Side-chain changes in a minibinder for a bacterial zinc ribbon protein

The target, a putative zinc ribbon domain-containing protein: MTTHDLHCDSCGMPIESGQYCAYCTDADGNLQAFDERFDRMVSWQSRQHPSAPREQLESETLAYMATMPAWRDHPRVAGRTA

The starting binder, 84 residues long: MLNYSREEVLEFFEELKKALAYLRAKAASLSGVSSATKEAMIILKFQMLMYEDYFKEGELSRELIARKFPEWEKKLREVAEALN

Folding the sequences together gives this model.
């Protein structure tokens, strides 16, 4: 095994280069703010699970973001693994 | 090389999502499930859903998907063993 595929440090999806995918960056190529990514992921989860309580979807989204290199040290997620 | 039709790939996604849903329901009925096991299930949920959406939109190749299915199956097996 020589090298593995690159993955977006914000969402985990495969990328061909760089640190972040186009969906997680603004028009200048900078990582979007935590709250913007969180809100977008919760909204996407809500469409996948329309009957689930929103509090549950928010909790699961924070748990997922806590596993990502871009977010694991962010104040909203860092204490969740303690 | 994987030579499955679009429909066959989507059936694999449905199969994997069913397996995960079973394990998440089982985990919800148990006490003492480790944080590592809970984390593994969350990662699987988000990855399967995101990869499926990208595949449906034509943004992921069948070759890339074929590499992920065995990885997800292995992780599902590990979760299942951790819940026994």
């Amino acid at each position: 095994m020589t090298t593995h595929d690159l993955h977006c440090d914000s969402c985990g999806m495969p990328i061909e280069s760089g640190q972040y995918c186009a969906y997680c960056t603004d028009a200048d190529g900078n990582l979007q703010a935590f709250d913007e990514r969180f809100d977008r992921m919760v909204s996407w989860q809500s469409r996948q699970h329309p009957s689930a309580p929103r509090e549950q979807l928010e909790s699961e989204t924070l748990a997922y973001m806590a596993t990502m290199p871009a977010w694991r040290d962010h104040p909203r997620v860092a204490g969740r693994t303690a | 090389m994987l030579n499955y039709s679009r429909e066959e790939v989507l059936e694999f996604f449905e199969e994997l999502k069913k397996a995960l849903a079973y394990l998440r329901a089982k985990a919800a009925s148990l006490s003492g499930v480790s944080s590592a096991t809970k984390e593994a299930m969350i990662i699987l949920k988000f990855q399967m859903l995101m990869y499926e959406d990208y595949f449906k939109e034509g943004e992921l190749s069948r070759e890339l998907i074929a590499r992920k299915f065995p990885e997800w199956e292995k992780k599902l097996r590990e979760v299942a063993e951790a819940l026994n």

The site combines a helical surface of the target, including W44, Q45, E60 and Y64, with a patch around M13, P14 and Y23. The binder meets it mainly through helix 2. All structures and binding effects here are predictions, not measurements, and may be mistaken. Each design is made from and compared with the template, the best design so far.

What happens when helix 2 of the starting binder takes E39I and L49D?

Result: The pair is computed to be favorable, and this design becomes the template. D49 keeps leucine's contact with target W44 and adds hydrogen bonds to target Q45 and H49, while I39 only grazes target T67, where glutamate rests. The new bonds are a plausible source of the gain, though neither change is made alone.

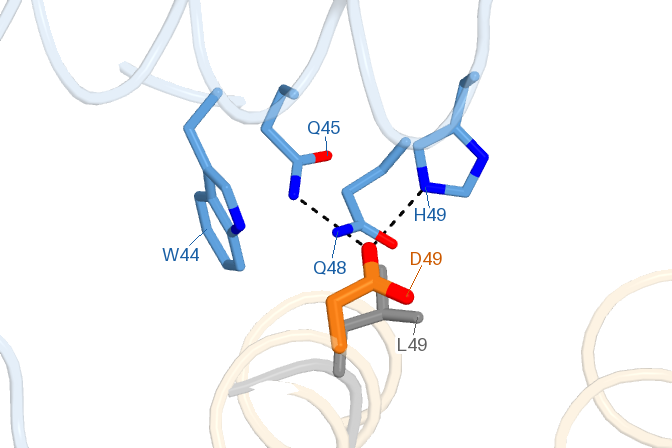
L49D, with the old side chain in gray, the new one in orange, and target W44, Q45, Q48 and H49 in blue. In every panel, a dashed line is a polar contact in that particular model; only those that persist from model to model count as bonds in the text.

What does K68Y do in helix 3?

Result: It is predicted to be harmless but no improvement, so the template stays. Lysine has no lasting contact with the target, whereas tyrosine hydrogen-bonds to target H7. An added bond need not improve a design.

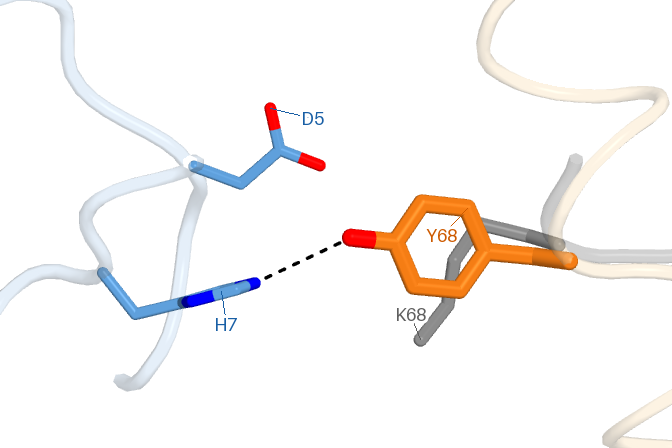
K68Y beside target D5 and H7.

How do R24H in helix 1 and M50I in helix 2 fare?

Result: They are expected to hurt and are dropped. Histidine loses arginine's salt bridge to target E60. Isoleucine still meets target M13 and W44 but gives up C11 and Y64. Both replacements are shorter, and lost reach at either position could be responsible.

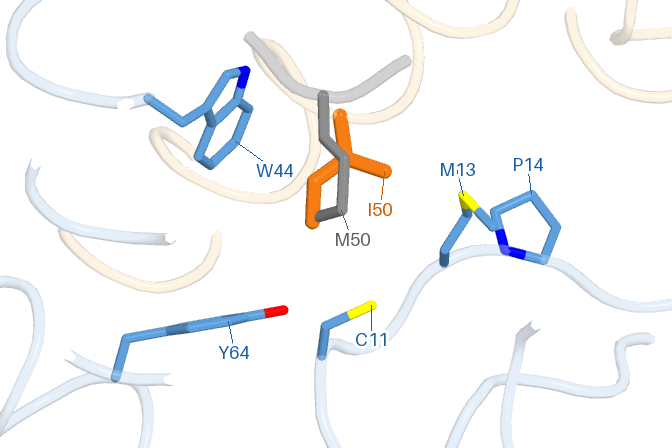
M50I among target C11, M13, W44 and Y64.

What follows from adding a hydroxyl in helix 2 with F46Y?

Result: The change is computed to be neutral, and F46 stays. Either ring nestles among target M41, W44, Q45, E60, T61 and Y64. Tyrosine adds hydrogen bonds to target T61, including its backbone, which may only repay the cost of taking the hydroxyl out of water.

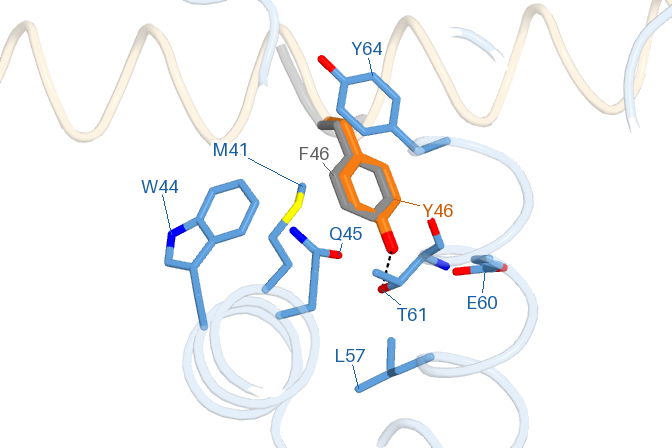
F46Y among target M41, W44, T61 and Y64.

What if helix 2 carries I42H and D53N?

Result: This pair is predicted to be very harmful and is set aside. H42 keeps isoleucine's contact with target E60 but loses target Y64, as does binder M50. N53 leans on target W44 without aspartate's hydrogen bonds to W44 and Q48. Poorer nonpolar packing and lost bonds may both matter.

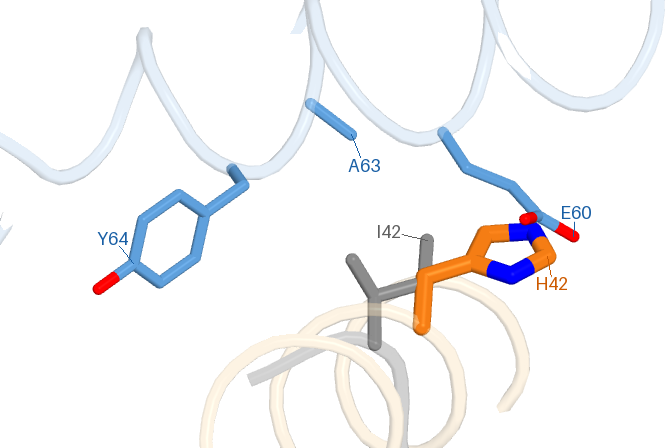
I42H near target E60, A63 and Y64.

How does F46K fare alongside the loop change E59L?

Result: The design is computed to be strongly unfavorable, leaving the template as it is. K46 hydrogen-bonds to target T61 but loses the ring's contacts with M41 and W44, and binder I42 and M50 part from target Y64. L59 touches target Y23 without glutamate's hydrogen bond. A charge in a largely nonpolar pocket is a likely cost, although the loop change may contribute.

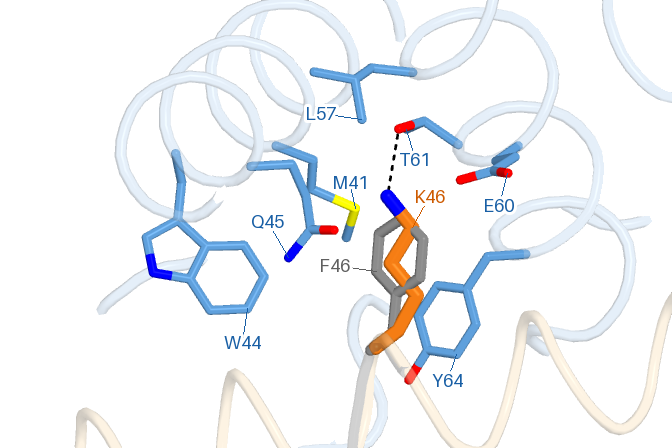
F46K with target M41, W44, T61 and Y64.

What is the effect of D49V in helix 2?

Result: Valine is expected to hurt, so aspartate remains. V49 lies against target W44, Q45 and Q48 but cannot make aspartate's hydrogen bonds to Q45 and H49. Binder K45 also loses its bond to target Q45. Together with the earlier leucine, this suggests that nonpolar contact here is a poor substitute for polar pairing.

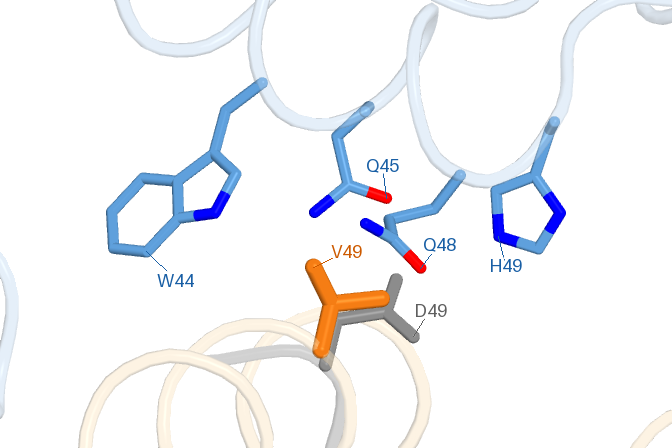
D49V beside target W44, Q45, Q48 and H49.

What comes of combining I42R and K45M in helix 2?

Result: Together they are predicted to be very harmful, and neither is kept. R42 meets target A63 and Y64, whereas isoleucine meets E60 and Y64. Lysine's salt bridge to target E60, hydrogen bond to Q45 and packing against H49 dwindle to faint contact with methionine. The binder seems to need its contacts around target E60, which both changes disturb.

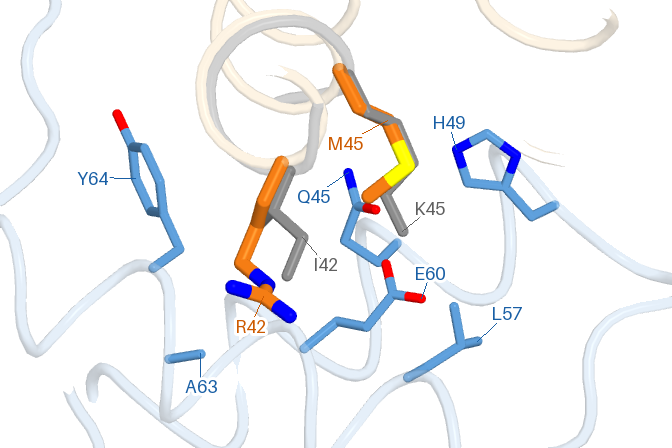
I42R and K45M with target Q45, H49, E60, A63 and Y64.

How does F46Y behave when paired with E59Y in the loop?

Result: The combination is expected neither to help nor to hurt, and the template stands. Y46 again keeps the ring's contacts and bonds to target T61. Y59 merely brushes target Y23, so glutamate's hydrogen bond to that residue appears dispensable in this setting.

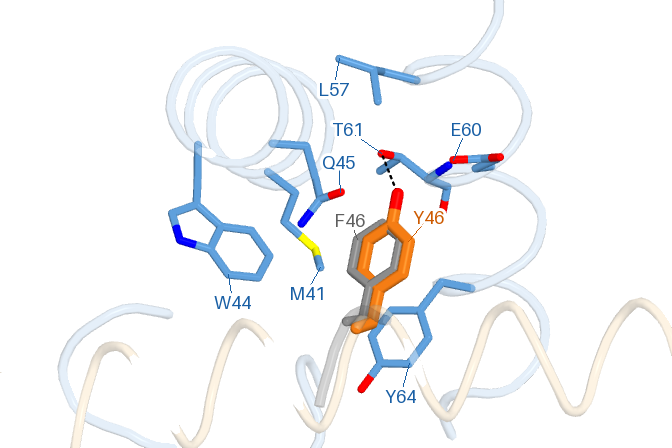
F46Y surrounded by target W44, Q45, E60, T61 and Y64.

What does Y54H do in helix 2?

Result: It is predicted to be helpful and joins the template. Histidine sits against target M13 and Y23 just as tyrosine does, while binder D53 loses its hydrogen bond to target Q48. The smaller ring may fit more comfortably, but the contacts do not explain the gain.

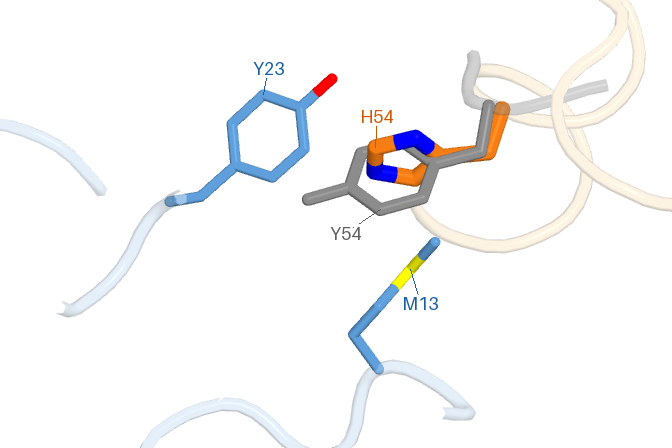
Y54H against target M13 and Y23.

With H54 in place, what is the effect of F46T?

Result: Threonine is computed to be unfavorable and is not adopted. Of the pocket around phenylalanine, it reaches only target Y64. Binder K45 and D49 also lose their hydrogen bonds to target Q45, suggesting that a large ring both fills the pocket and steadies its neighbors.

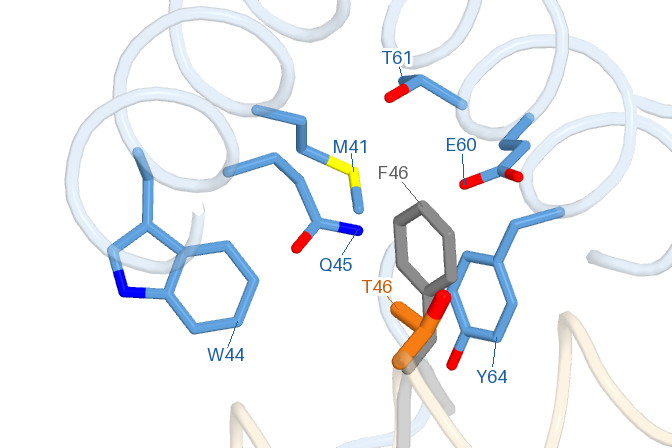
F46T among target M41, W44, Q45 and Y64.

What happens with H54V in helix 2 and R67S in helix 3?

Result: These changes are expected to hurt, and the template keeps neither. Valine retains histidine's contact with target M13 but not Y23, which also loses its hydrogen bond to binder E59. Serine gives up the packing and hydrogen bond that R67 makes with target H4 in this template. Either change could account for the decline.

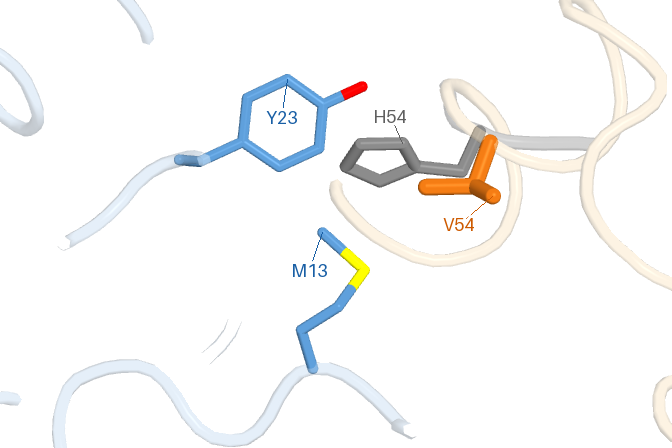
H54V next to target M13 and Y23.

How do D49H and Y51F fare together in helix 2?

Result: They are computed to be highly unfavorable and are discarded. The new histidine touches target W44 and the target's own H49, but aspartate's hydrogen bonds are gone. F51 keeps tyrosine's contact with target P14 and adds M13. The lost bonds echo D49V, though removing the hydroxyl at binder position 51 may share the blame.

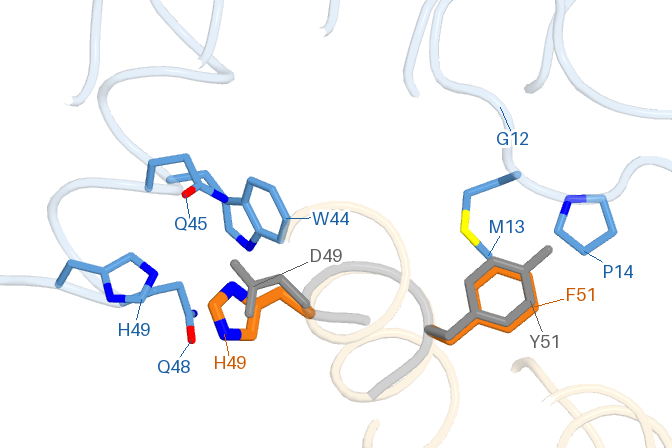
D49H and Y51F with target M13, P14, W44, Q45 and H49.

What if R24E in helix 1 accompanies Y51R in helix 2?

Result: The pair is predicted to be harmful and goes no further. E24 replaces the salt bridge to target E60 with a nearby like charge. R51 still lies against target P14, as tyrosine does. Repulsion is a reasonable explanation, but this design does not separate it from the loss of the aromatic ring.

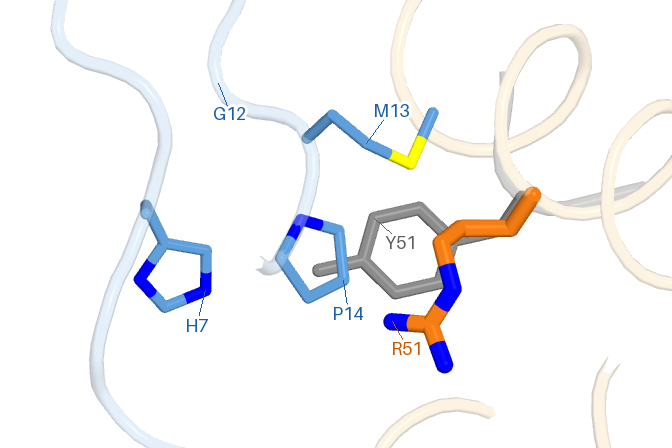
Y51R near target H7, G12, M13 and P14.

What does M50W do in helix 2?

Result: Tryptophan is expected to hurt greatly, so methionine stays. The ring keeps the template's contacts with target M13 and W44 and adds C11, so the contacts alone do not explain the drop. Perhaps a rigid, bulky group fits poorly where a flexible chain can adapt.

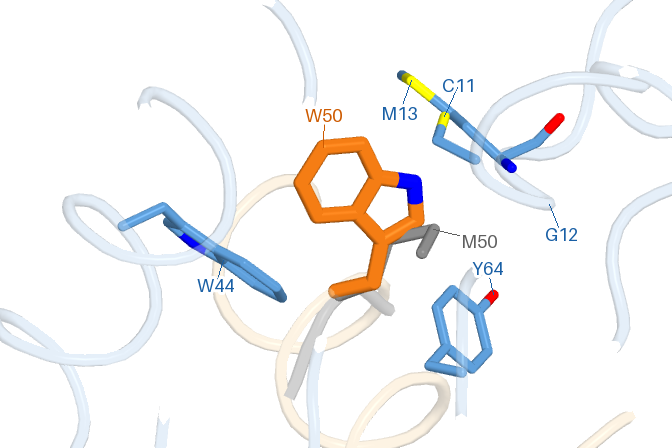
M50W among target C11, M13, W44 and Y64.

What comes of K45A in helix 2 together with R67A in helix 3?

Result: The two alanines are computed to be unfavorable, and the template is unchanged. A45 loses lysine's salt bridge to target E60, hydrogen bond to Q45 and packing against H49. A67 no longer reaches target H4, which arginine both touches and hydrogen-bonds. As with K45M, the missing salt bridge is a likely cost, but lysine is again replaced alongside another residue.

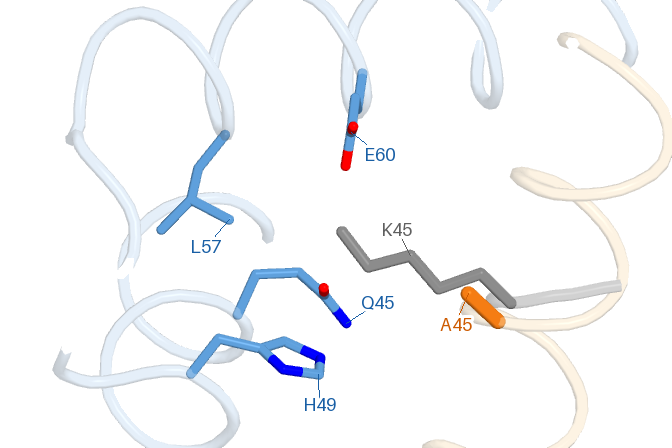
K45A near target Q45, H49, L57 and E60.

How does the binder respond to M50V in helix 2 with L64I in helix 3?

Result: The pair is predicted to be very harmful and is not retained. V50 still touches target M13 and W44, while binder I64 only skims target P14, against which leucine packs. Both new side chains branch close to the backbone and may fill their spaces less well, but their separate costs are unknown.

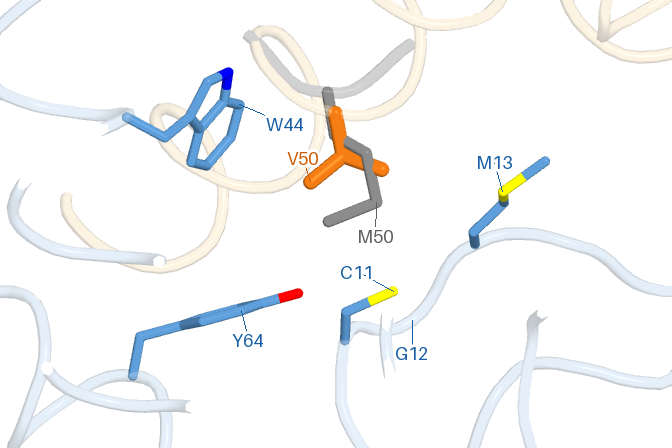
M50V among target C11, M13, W44 and Y64.

What happens with M1S at the binder's N terminus and E57K in helix 2?

Result: These changes are expected to help, and both join the template. Neither methionine nor serine at position 1 stays in touch with the target. Glutamate at position 57 also has no lasting contact, and lysine only grazes target Y23. The charge reversal might alter longer-range electrostatics, but the contacts do not account for the gain, and neither change can be credited alone.

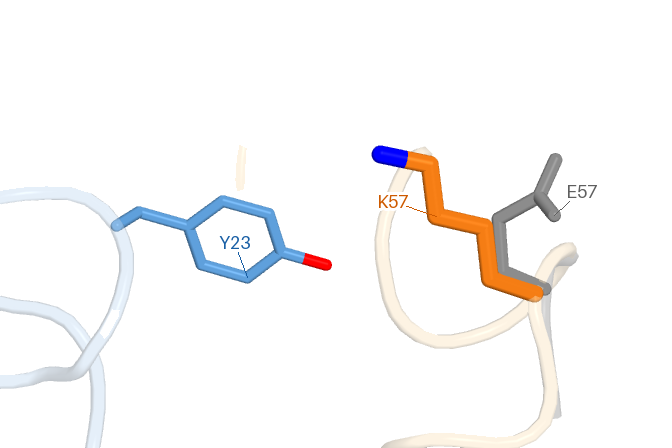
E57K beside target Y23.

This design is the best overall and is predicted to be far better than the starting binder. It carries M1S, E39I, L49D, Y54H and E57K.

Its sequence: SLNYSREEVLEFFEELKKALAYLRAKAASLSGVSSATKIAMIILKFQMDMYEDHFKKGELSRELIARKFPEWEKKLREVAEALN

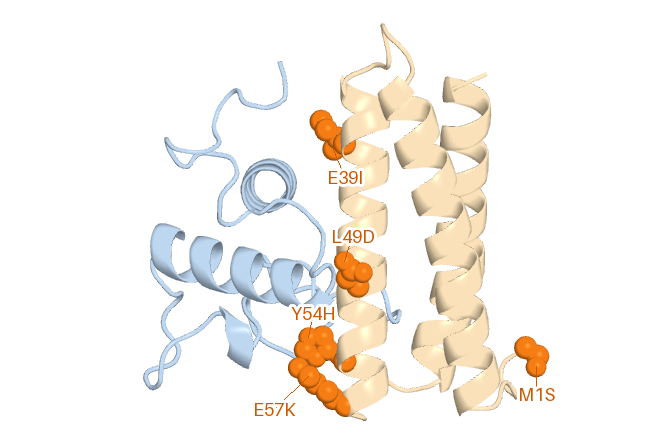
The whole final complex, with the target in pale blue, the binder in pale orange, and the side chains that differ from the start as orange spheres.

Against this target, the predictions favor a binder whose helix 2 sets nonpolar side chains beside well-placed polar ones. Binder position 46 calls for an aromatic ring in the pocket lined by target M41, W44, T61 and Y64. Phenylalanine and tyrosine serve about equally, while designs with threonine or lysine fall behind. At position 50, flexible methionine is preferred against target M13 and W44. Tryptophan is computed to be strongly unfavorable there, and isoleucine and valine, each tried with a second change, appear only in poorer designs. Isoleucine is likewise the safer choice at position 42, next to target E60 and Y64, where designs with histidine or arginine fare much worse.

Among the polar positions, the predictions favor aspartate at binder 49, where it hydrogen-bonds to target Q45 and H49, over side chains that only pack. They also favor designs that keep binder R24 and K45 paired with target E60, and binder D53 bonded to target W44, although these preferences rest on paired changes. A negative charge facing target E60 is best avoided.

On the patch around target M13, P14 and Y23, histidine is the preferred residue at binder position 54, and the best designs keep Y51 and L64 against target P14. Extra hydrogen bonds from binder position 46 or 68 bring no predicted gain, so a well-filled pocket and the existing polar pairings come first.